Researcher: The surface our minibinder covers is a mostly helical face of a PRD domain-containing protein from an unclassified Bacillus, with nonpolar side chains among charged and polar ones.

The target is MNRDDLNERLRVLQFSNTITAEAAQITVKAYGHLTATLSREDILQGEMLFTHLPMALSRLASGENIENPPAQVLQEALNAGYADEARNEVSYIEEQWGRALPDAEKGYLMIHYSLVFQVNTGGETG

The starting binder is NEPSEEDAEEILELLEELAEEIKKSGKSPLEKLIFLHFIEFFKPQVKKGKLDKDVLIIILKEAKEVFPDDPAIQELVDKLLEKLQ

A model of the two together, with the target as the first chain:
């Protein structure tokens, strides 16, 4: 996913009223923070993360409750070796949003970011 | 362009079958959960006749790229895309 892909996706999601303008703006910032962290101009396999994030922020802004991810899957994400990097990206999103994310949403973001870091750093387990 | 009641039932059945095929796949638990979470998001929309087709099409097209060697997933995604487009 490059910057043009992201902008087109956010445009589609806003046009369908799936996401708010604020959620789109935070997602652009989160994308830029991640590309800077990875020293990349594109994010391999970023499509699901950057569809999830603006939808999640919009649902939280509307007061919707988020269920926890399965504990076993979250534990696998935390053990993948990118927990510190993923946590830094989640903290950046909280800073831009101006408030803490619920633990359930942080769990989903840890899962998404762990996968993205694995794919973009050439991280084979082992 | 909202689906009829019959189309909604067919879309729900196809989404359930897709979820089962994703669960059976050899992908990592992280990849599976990501797609399964989106599928659960769309089920209530289909039931209410308020399906966000553009978002579902995005997710289905990504599933084709993530599961390229799974003919059951490919067929289910193609059937769903035909219903939505």
């Amino acid at each position: 996913m490059n910057r043009d892909d992201l902008n087109e996706r956010l445009r589609v999601l806003q046009f369908s009223n799936t996401i708010t303008a604020e959620a789109a703006q935070i997602t652009v910032k989160a994308y830029g923070h991640l590309t800077a962290t990875l020293s990349r101009e594109d994010i391999l396999q970023g499509e699901m993360l950057f569809t999830h994030l603006p939808m999640a922020l919009s649902r939280l802004a509307s007061g919707e409750n988020i269920e926890n991810p399965p504990a076993q899957v979250l534990q696998e994400a935390l053990n993948a070796g990118y927990a510190d990097e993923a946590r830094n990206e989640v903290s950046y999103i909280e800073e831009q949003w101006g408030r803490a994310l619920p633990d359930a949403e942080k769990g989903y973001l840890m899962i998404h970011y762990s996968l993205v870091f694995q794919v973009n750093t050439g991280g084979e387990t082992g | 362009n909202e689906p009829s009641e019959e189309d909604a039932e067919e879309i729900l059945e196809l989404l359930e079958e897709l979820a089962e095929e994703i669960k059976k796949s050899g992908k990592s638990p992280l990849e599976k959960l990501i797609f399964l979470h989106f599928i659960e998001f769309f089920k209530p929309q289909v039931k209410k006749g308020k399906l966000d087709k553009d978002v579902l099409i995005i997710i289905l097209k990504e599933a084709k790229e993530v599961f390229p060697d799974d003919p059951a997933i490919q067929e289910l995604v193609d059937k769903l895309l035909e219903k939505l487009q």

How do they meet?

Modeller: Every structure and binding outcome here is computed, not measured. The binder's second helix lays Leu30, Leu33, Ile34 and Phe38 across target residues including Met48, Tyr108, Ile111 and Leu115. Its third helix reaches the target's Arg9, Val12, Leu13 and Glu47.

Researcher: How does the mutation I34F look for binding?

Modeller: Very poor; predicted binding deteriorates sharply. The binder's Ile34 nestles among the target's Met48, Ile111 and His112, and with phenylalanine no reliable bound arrangement emerges. The ring is probably too bulky for that space.

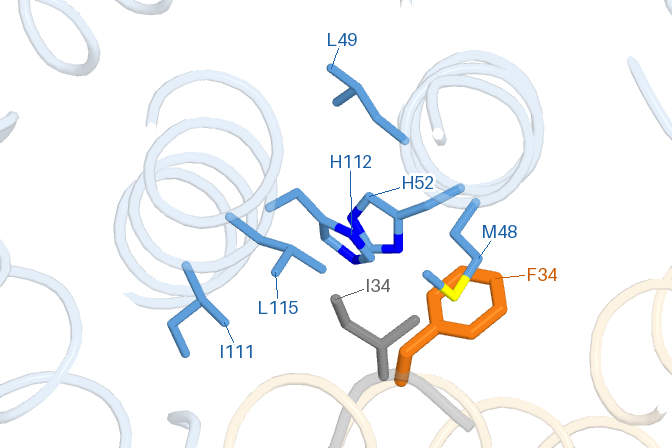
I34F beside target Met48, Ile111 and His112, with the old side chain gray, the new orange and target residues blue. Here and below, any dashes link polar atoms that lie close in one sampled model; a bond that most other predictions lack is treated as absent in the text.

Researcher: Do D52S and E62D together do anything to binding?

Modeller: Not really, they're predicted to be neutral. Binder position 52 loses its hydrogen bond to the target's Thr18. Position 62, previously near the like-charged target Glu47, gains a salt bridge to target Arg9, while binder Glu31 loses a hydrogen bond to target Gln45. Gains and losses may cancel.

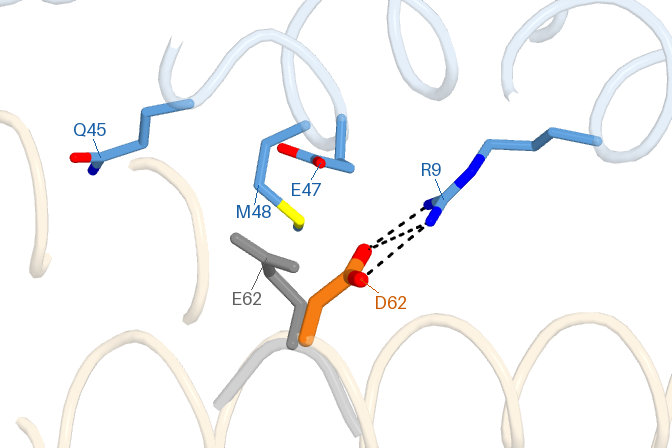
E62D with target Arg9, Glu47 and Met48.

Researcher: With V55Y, I59M and E62F, is binding tightened or loosened?

Modeller: Greatly loosened, by the look of the prediction. The original residues meet the target's Leu13, Thr18, Glu47, Met48 and Met55, but the variant cannot be placed with confidence. Crowding along the third helix is plausible, though no single mutation can be blamed.

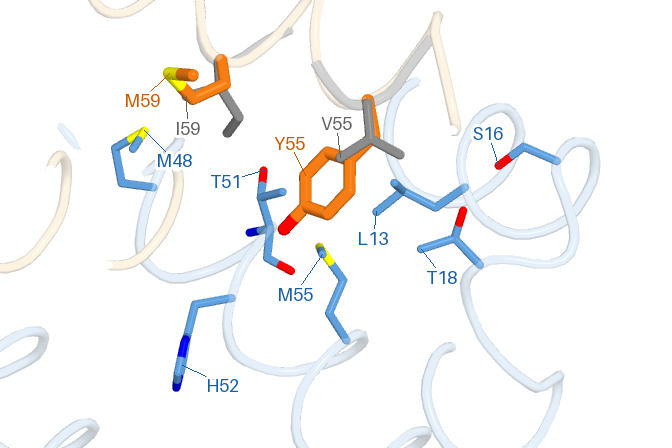
V55Y and I59M laid onto the earlier design's pose, near target Leu13, Thr18, Met48 and Met55.

Researcher: Is the I58F variant likely to gain or lose affinity?

Modeller: It is predicted to gain, and becomes the running best. The binder's Ile58 touches only the target's Arg9, whereas phenylalanine also covers Val12 and Leu13. The broader ring seems to bury a nonpolar patch that isoleucine leaves open.

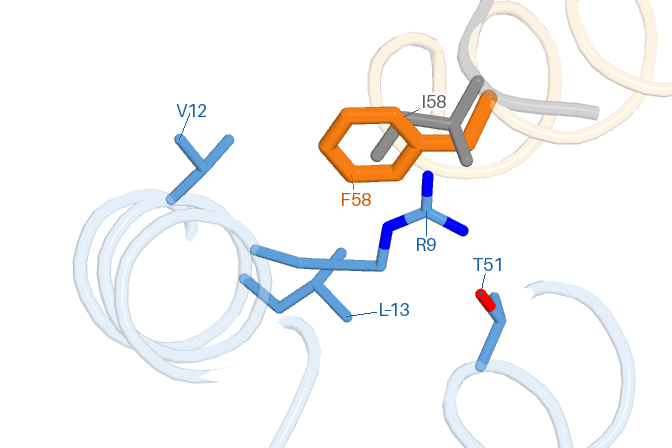
I58F with target Arg9, Val12 and Leu13.

Researcher: How does E62K look on that background?

Modeller: Very poor; modelled binding falls steeply. Lysine replaces the like-charge encounter with the target's Glu47 with a salt bridge, yet binder Leu30, Ile34 and Asp54 lose touch with target Leu115, Ile111 and Val12, respectively. Perhaps a positive charge sits badly near target Arg9, but the local contacts don't explain the drop.

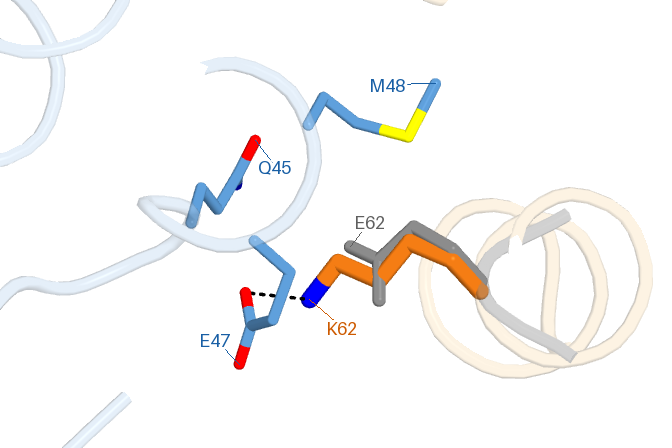
E62K with target Gln45, Glu47 and Met48.

Researcher: Do L33M and F41V do anything to binding?

Modeller: No, the prediction hardly moves. Methionine at binder position 33 keeps the target's Pro70 and Val73 but loses Tyr108, and valine at 41 no longer reaches target Met55. Those lost contacts appear dispensable.

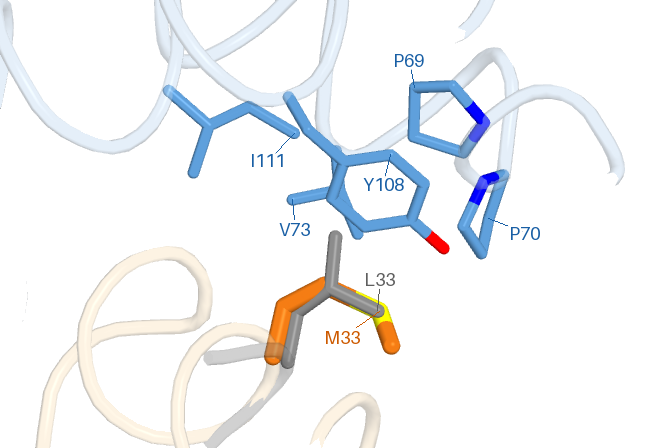
L33M with target Pro70, Val73 and Tyr108.

Researcher: With P29I, F35I and F58L, is binding tightened or loosened?

Modeller: Much looser, in the prediction. Binder Ile29 adds the target's Val73 and Ile35 keeps target Met48, but Leu58 gives up target Val12 and Leu13. Binder Leu30 and Ile34 also lose target Ile111. Removing the ring at 58 is a reasonable suspect, though it isn't isolated.

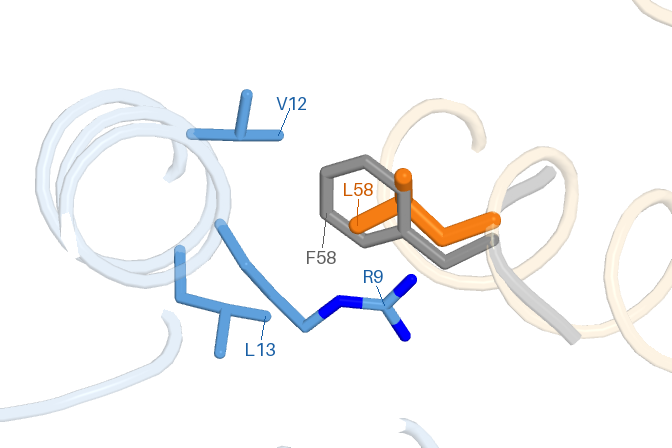
F58L with target Arg9, Val12 and Leu13.

Researcher: Assess the variant with L30I, V55E and E62D.

Modeller: It is expected to lose affinity. Binder Ile30 drops the target's Ile111 and Leu115, and Glu55 drops target Thr18, although Asp62 bridges to target Arg9. A carboxylate against the target's Met55 may be costly, since burying a charge means stripping away its water.

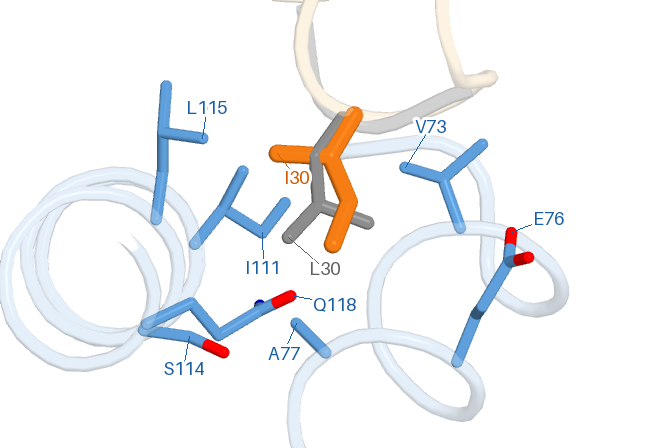
L30I with target Glu76, Ala77, Ile111 and Leu115.

Researcher: How does P29H look?

Modeller: Poor; predicted binding deteriorates. The binder's Pro29 rests against the target's Glu76, and histidine keeps that contact while adding a hydrogen bond. The contacts therefore don't account for the loss.

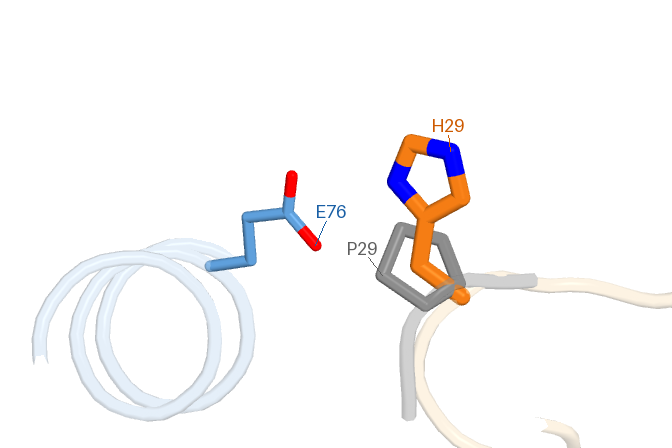
P29H with target Glu76.

Researcher: Do L30I and D52Y do anything to binding?

Modeller: Yes, they strengthen it in the model, and both enter the running best. In the binder's loop, Asp52 only grazes the target's Thr18 in the previous best, while tyrosine lies against it. Binder Ile30 keeps target Glu76, Ala77 and Leu115, though it and binder Ile34 lose target Ile111. The tyrosine's contact could explain the gain, but the credit belongs to the pair.

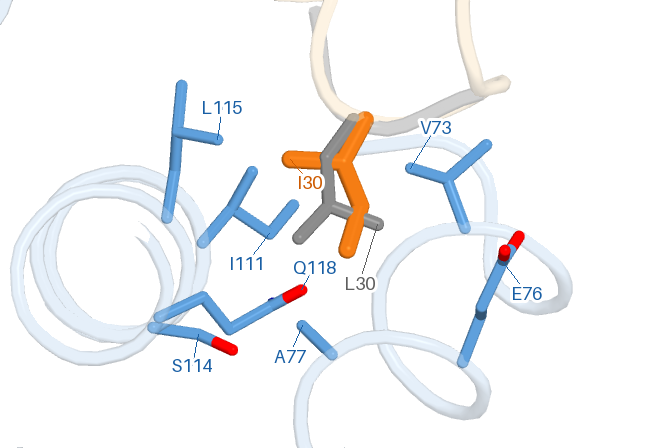
L30I with target Glu76, Ala77, Ile111 and Leu115.

Researcher: With K79Q, is binding tightened or loosened?

Modeller: Seemingly neither, going by the prediction. This position on the binder's fourth helix makes no lasting contact with the target as either lysine or glutamine.

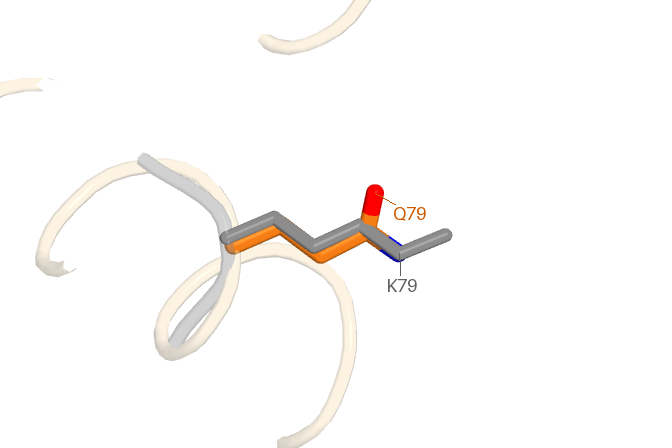
K79Q, with no target residue close enough to draw.

Researcher: Is a variant with P29S, H37F and V55Y likely to gain or lose affinity?

Modeller: Likely to lose, as modelled. Binder Ser29 only brushes the target's Val73 and Glu76. Phe37 adds target His52 and Ile66, and Tyr55 extends beyond target Met55 to Leu13, Thr18 and Thr51. The wider contact doesn't explain the decline, though tyrosine might be an awkward fit.

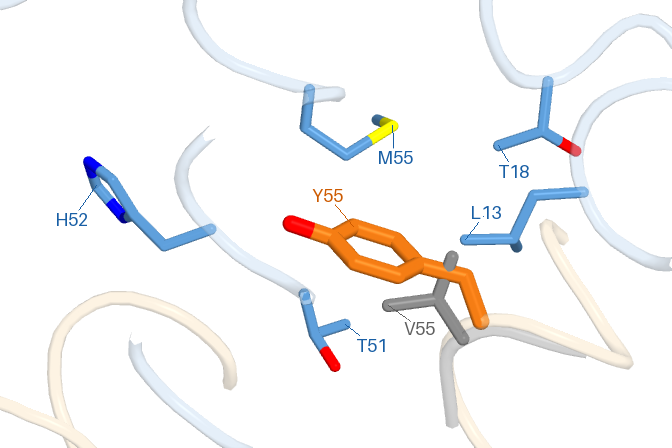
V55Y with target Leu13, Thr18, Thr51 and Met55.

Researcher: How does L33T look?

Modeller: Unremarkable, with predicted binding unchanged. The small, polar threonine keeps the target's Val73 and loses Pro70 and Tyr108, while binder Ile34 regains target Ile111. Position 33 again seems tolerant.

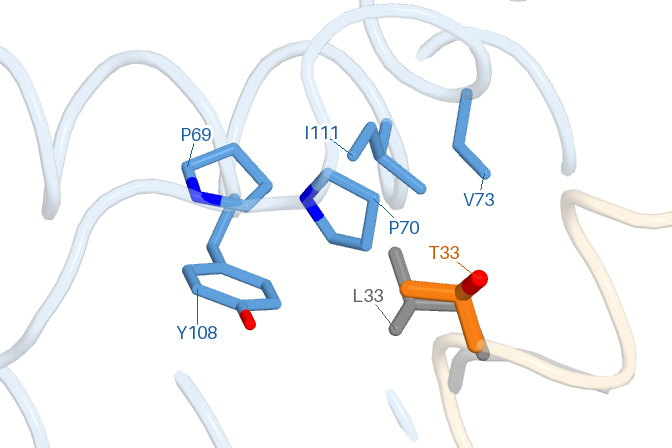
L33T with target Pro70, Val73 and Tyr108.

Researcher: Do D54E and E62D do anything to binding?

Modeller: Not really, they compute as neutral. Binder Glu54 still touches the target's Val12 and Ser16 but loses the hydrogen bond to Ser16. Binder Asp62 again pairs with target Arg9, so that salt bridge apparently doesn't guarantee a gain.

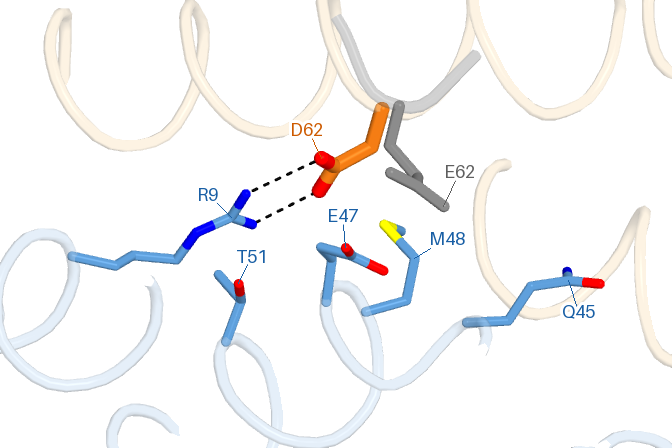
E62D with target Arg9, Glu47 and Met48.

Researcher: With P29S, V55L and E62D, is binding tightened or loosened?

Modeller: Tightened, by the look of the model, and all three join the running best. Binder Val55 touches only the target's Met55, while leucine also reaches Leu13 and Thr18. Asp62 bridges to target Arg9, Ser29 makes little contact, and binder Ile30 trades target Glu76 for Ile111. Leucine plausibly fills a nonpolar gap, but its share can't be separated.

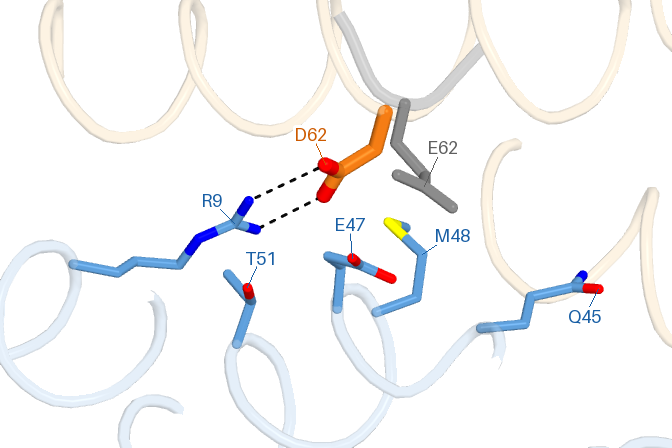
E62D with target Arg9, Glu47, Met48 and Thr51.

Researcher: Assess E75S for affinity.

Modeller: Predicted affinity probably holds. Like position 79, this site is on the binder's fourth helix, and neither side chain steadily engages the target.

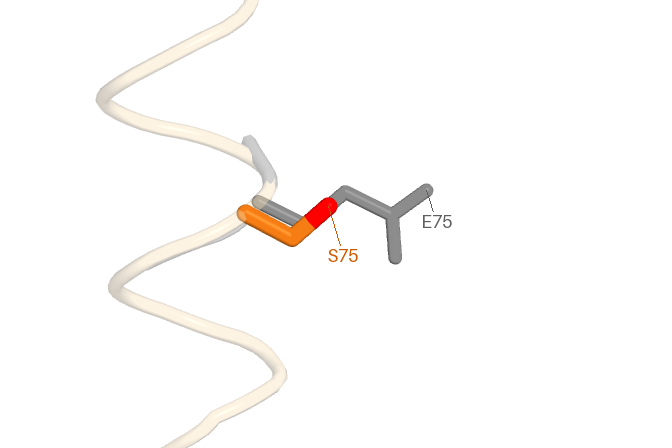
E75S, with no target residue near enough to show.

Researcher: How do H37F and I39V look?

Modeller: Unremarkable; computed binding stays level. The binder's His37 hydrogen-bonds to the target's Tyr108. Phenylalanine cannot, but it stays against that ring and adds target His52, Arg59 and Ile66, perhaps an even exchange. Binder position 39 stays out of the interface.

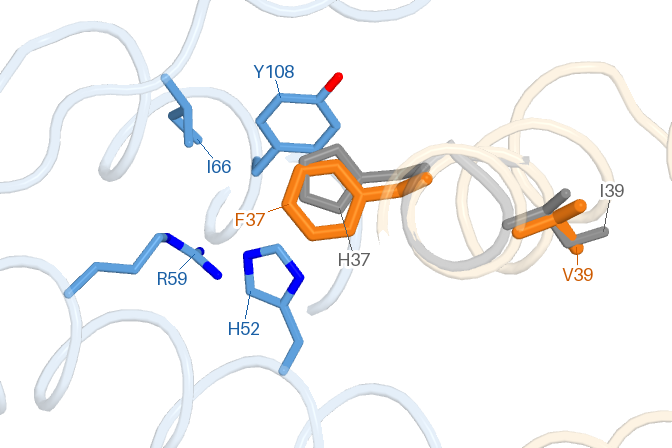
H37F and I39V, with target His52, Arg59, Ile66 and Tyr108.

Researcher: Do H37W, F38N and F58W do anything to binding?

Modeller: Yes, they weaken it greatly in the prediction. Binder Trp37 gains the target's His52 and Arg59 but loses the hydrogen bond to Tyr108, and Trp58 keeps the same partners as phenylalanine. Asn38 retains target Met48 but loses Thr51 and His52. Replacing that central ring with a small polar group may be the main cost, though the tryptophans could contribute.

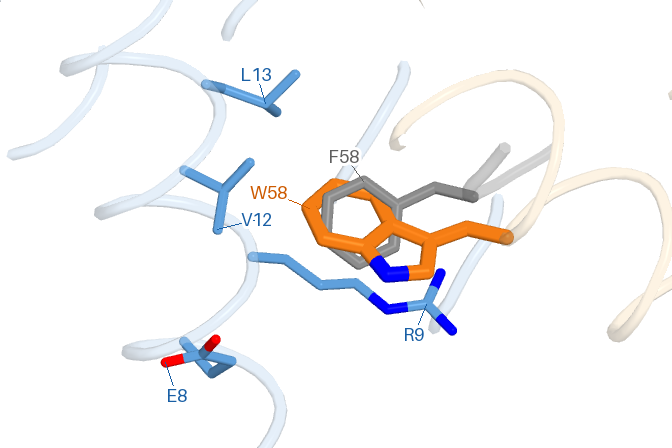
F58W with target Arg9, Val12 and Leu13.

Researcher: With L33T and H37F, is binding tightened or loosened?

Modeller: Seemingly neither, as predicted. Binder Thr33 loses the target's Tyr108, Phe37 again exchanges its hydrogen bond for wider contact, and binder Ile34 picks up target Ile111 and Leu115. Both sites appear to have some latitude.

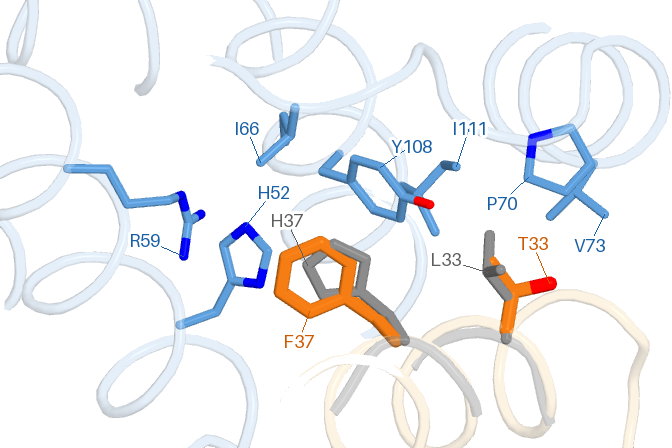
H37F and L33T with target His52, Arg59, Ile66, Pro70, Val73 and Tyr108.

Researcher: Which design is best overall?

Modeller: The one carrying P29S, L30I, D52Y, V55L, I58F and E62D. It is predicted to bind far better than the start, with a confidently modelled interface.

Its sequence is NEPSEEDAEEILELLEELAEEIKKSGKSSIEKLIFLHFIEFFKPQVKKGKLYKDLLIFILKDAKEVFPDDPAIQELVDKLLEKLQ

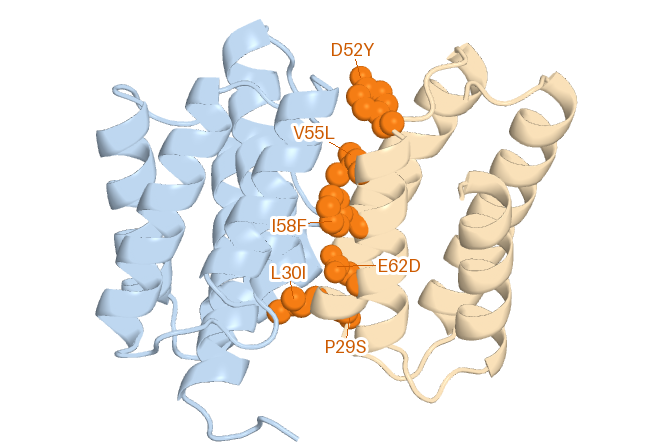
The final complex, with the target pale blue, the binder pale orange and side chains that differ from the start as orange spheres.

Researcher: What does this target want from a binder?

Modeller: The predictions favor closely fitted nonpolar side chains. On the binder's second helix, that means isoleucine at 34 and phenylalanine at 38 around the target's Met48, with an aliphatic residue at 30 near target Leu115. On the third helix, the clearest gain is phenylalanine at 58 over target Arg9, Val12 and Leu13. Leucine at 55 against target Leu13 and Met55, aspartate at 62 facing target Arg9, and tyrosine at loop position 52 against target Thr18 are favored as parts of combinations. Binder positions 33, 37, 41, 75 and 79 tolerate some substitution.

The predictions argue against phenylalanine at binder position 34, lysine at 62 and histidine at 29. Less certainly, since these come with other mutations, they disfavor glutamate or tyrosine at 55 and removing the ring at 38 or 58.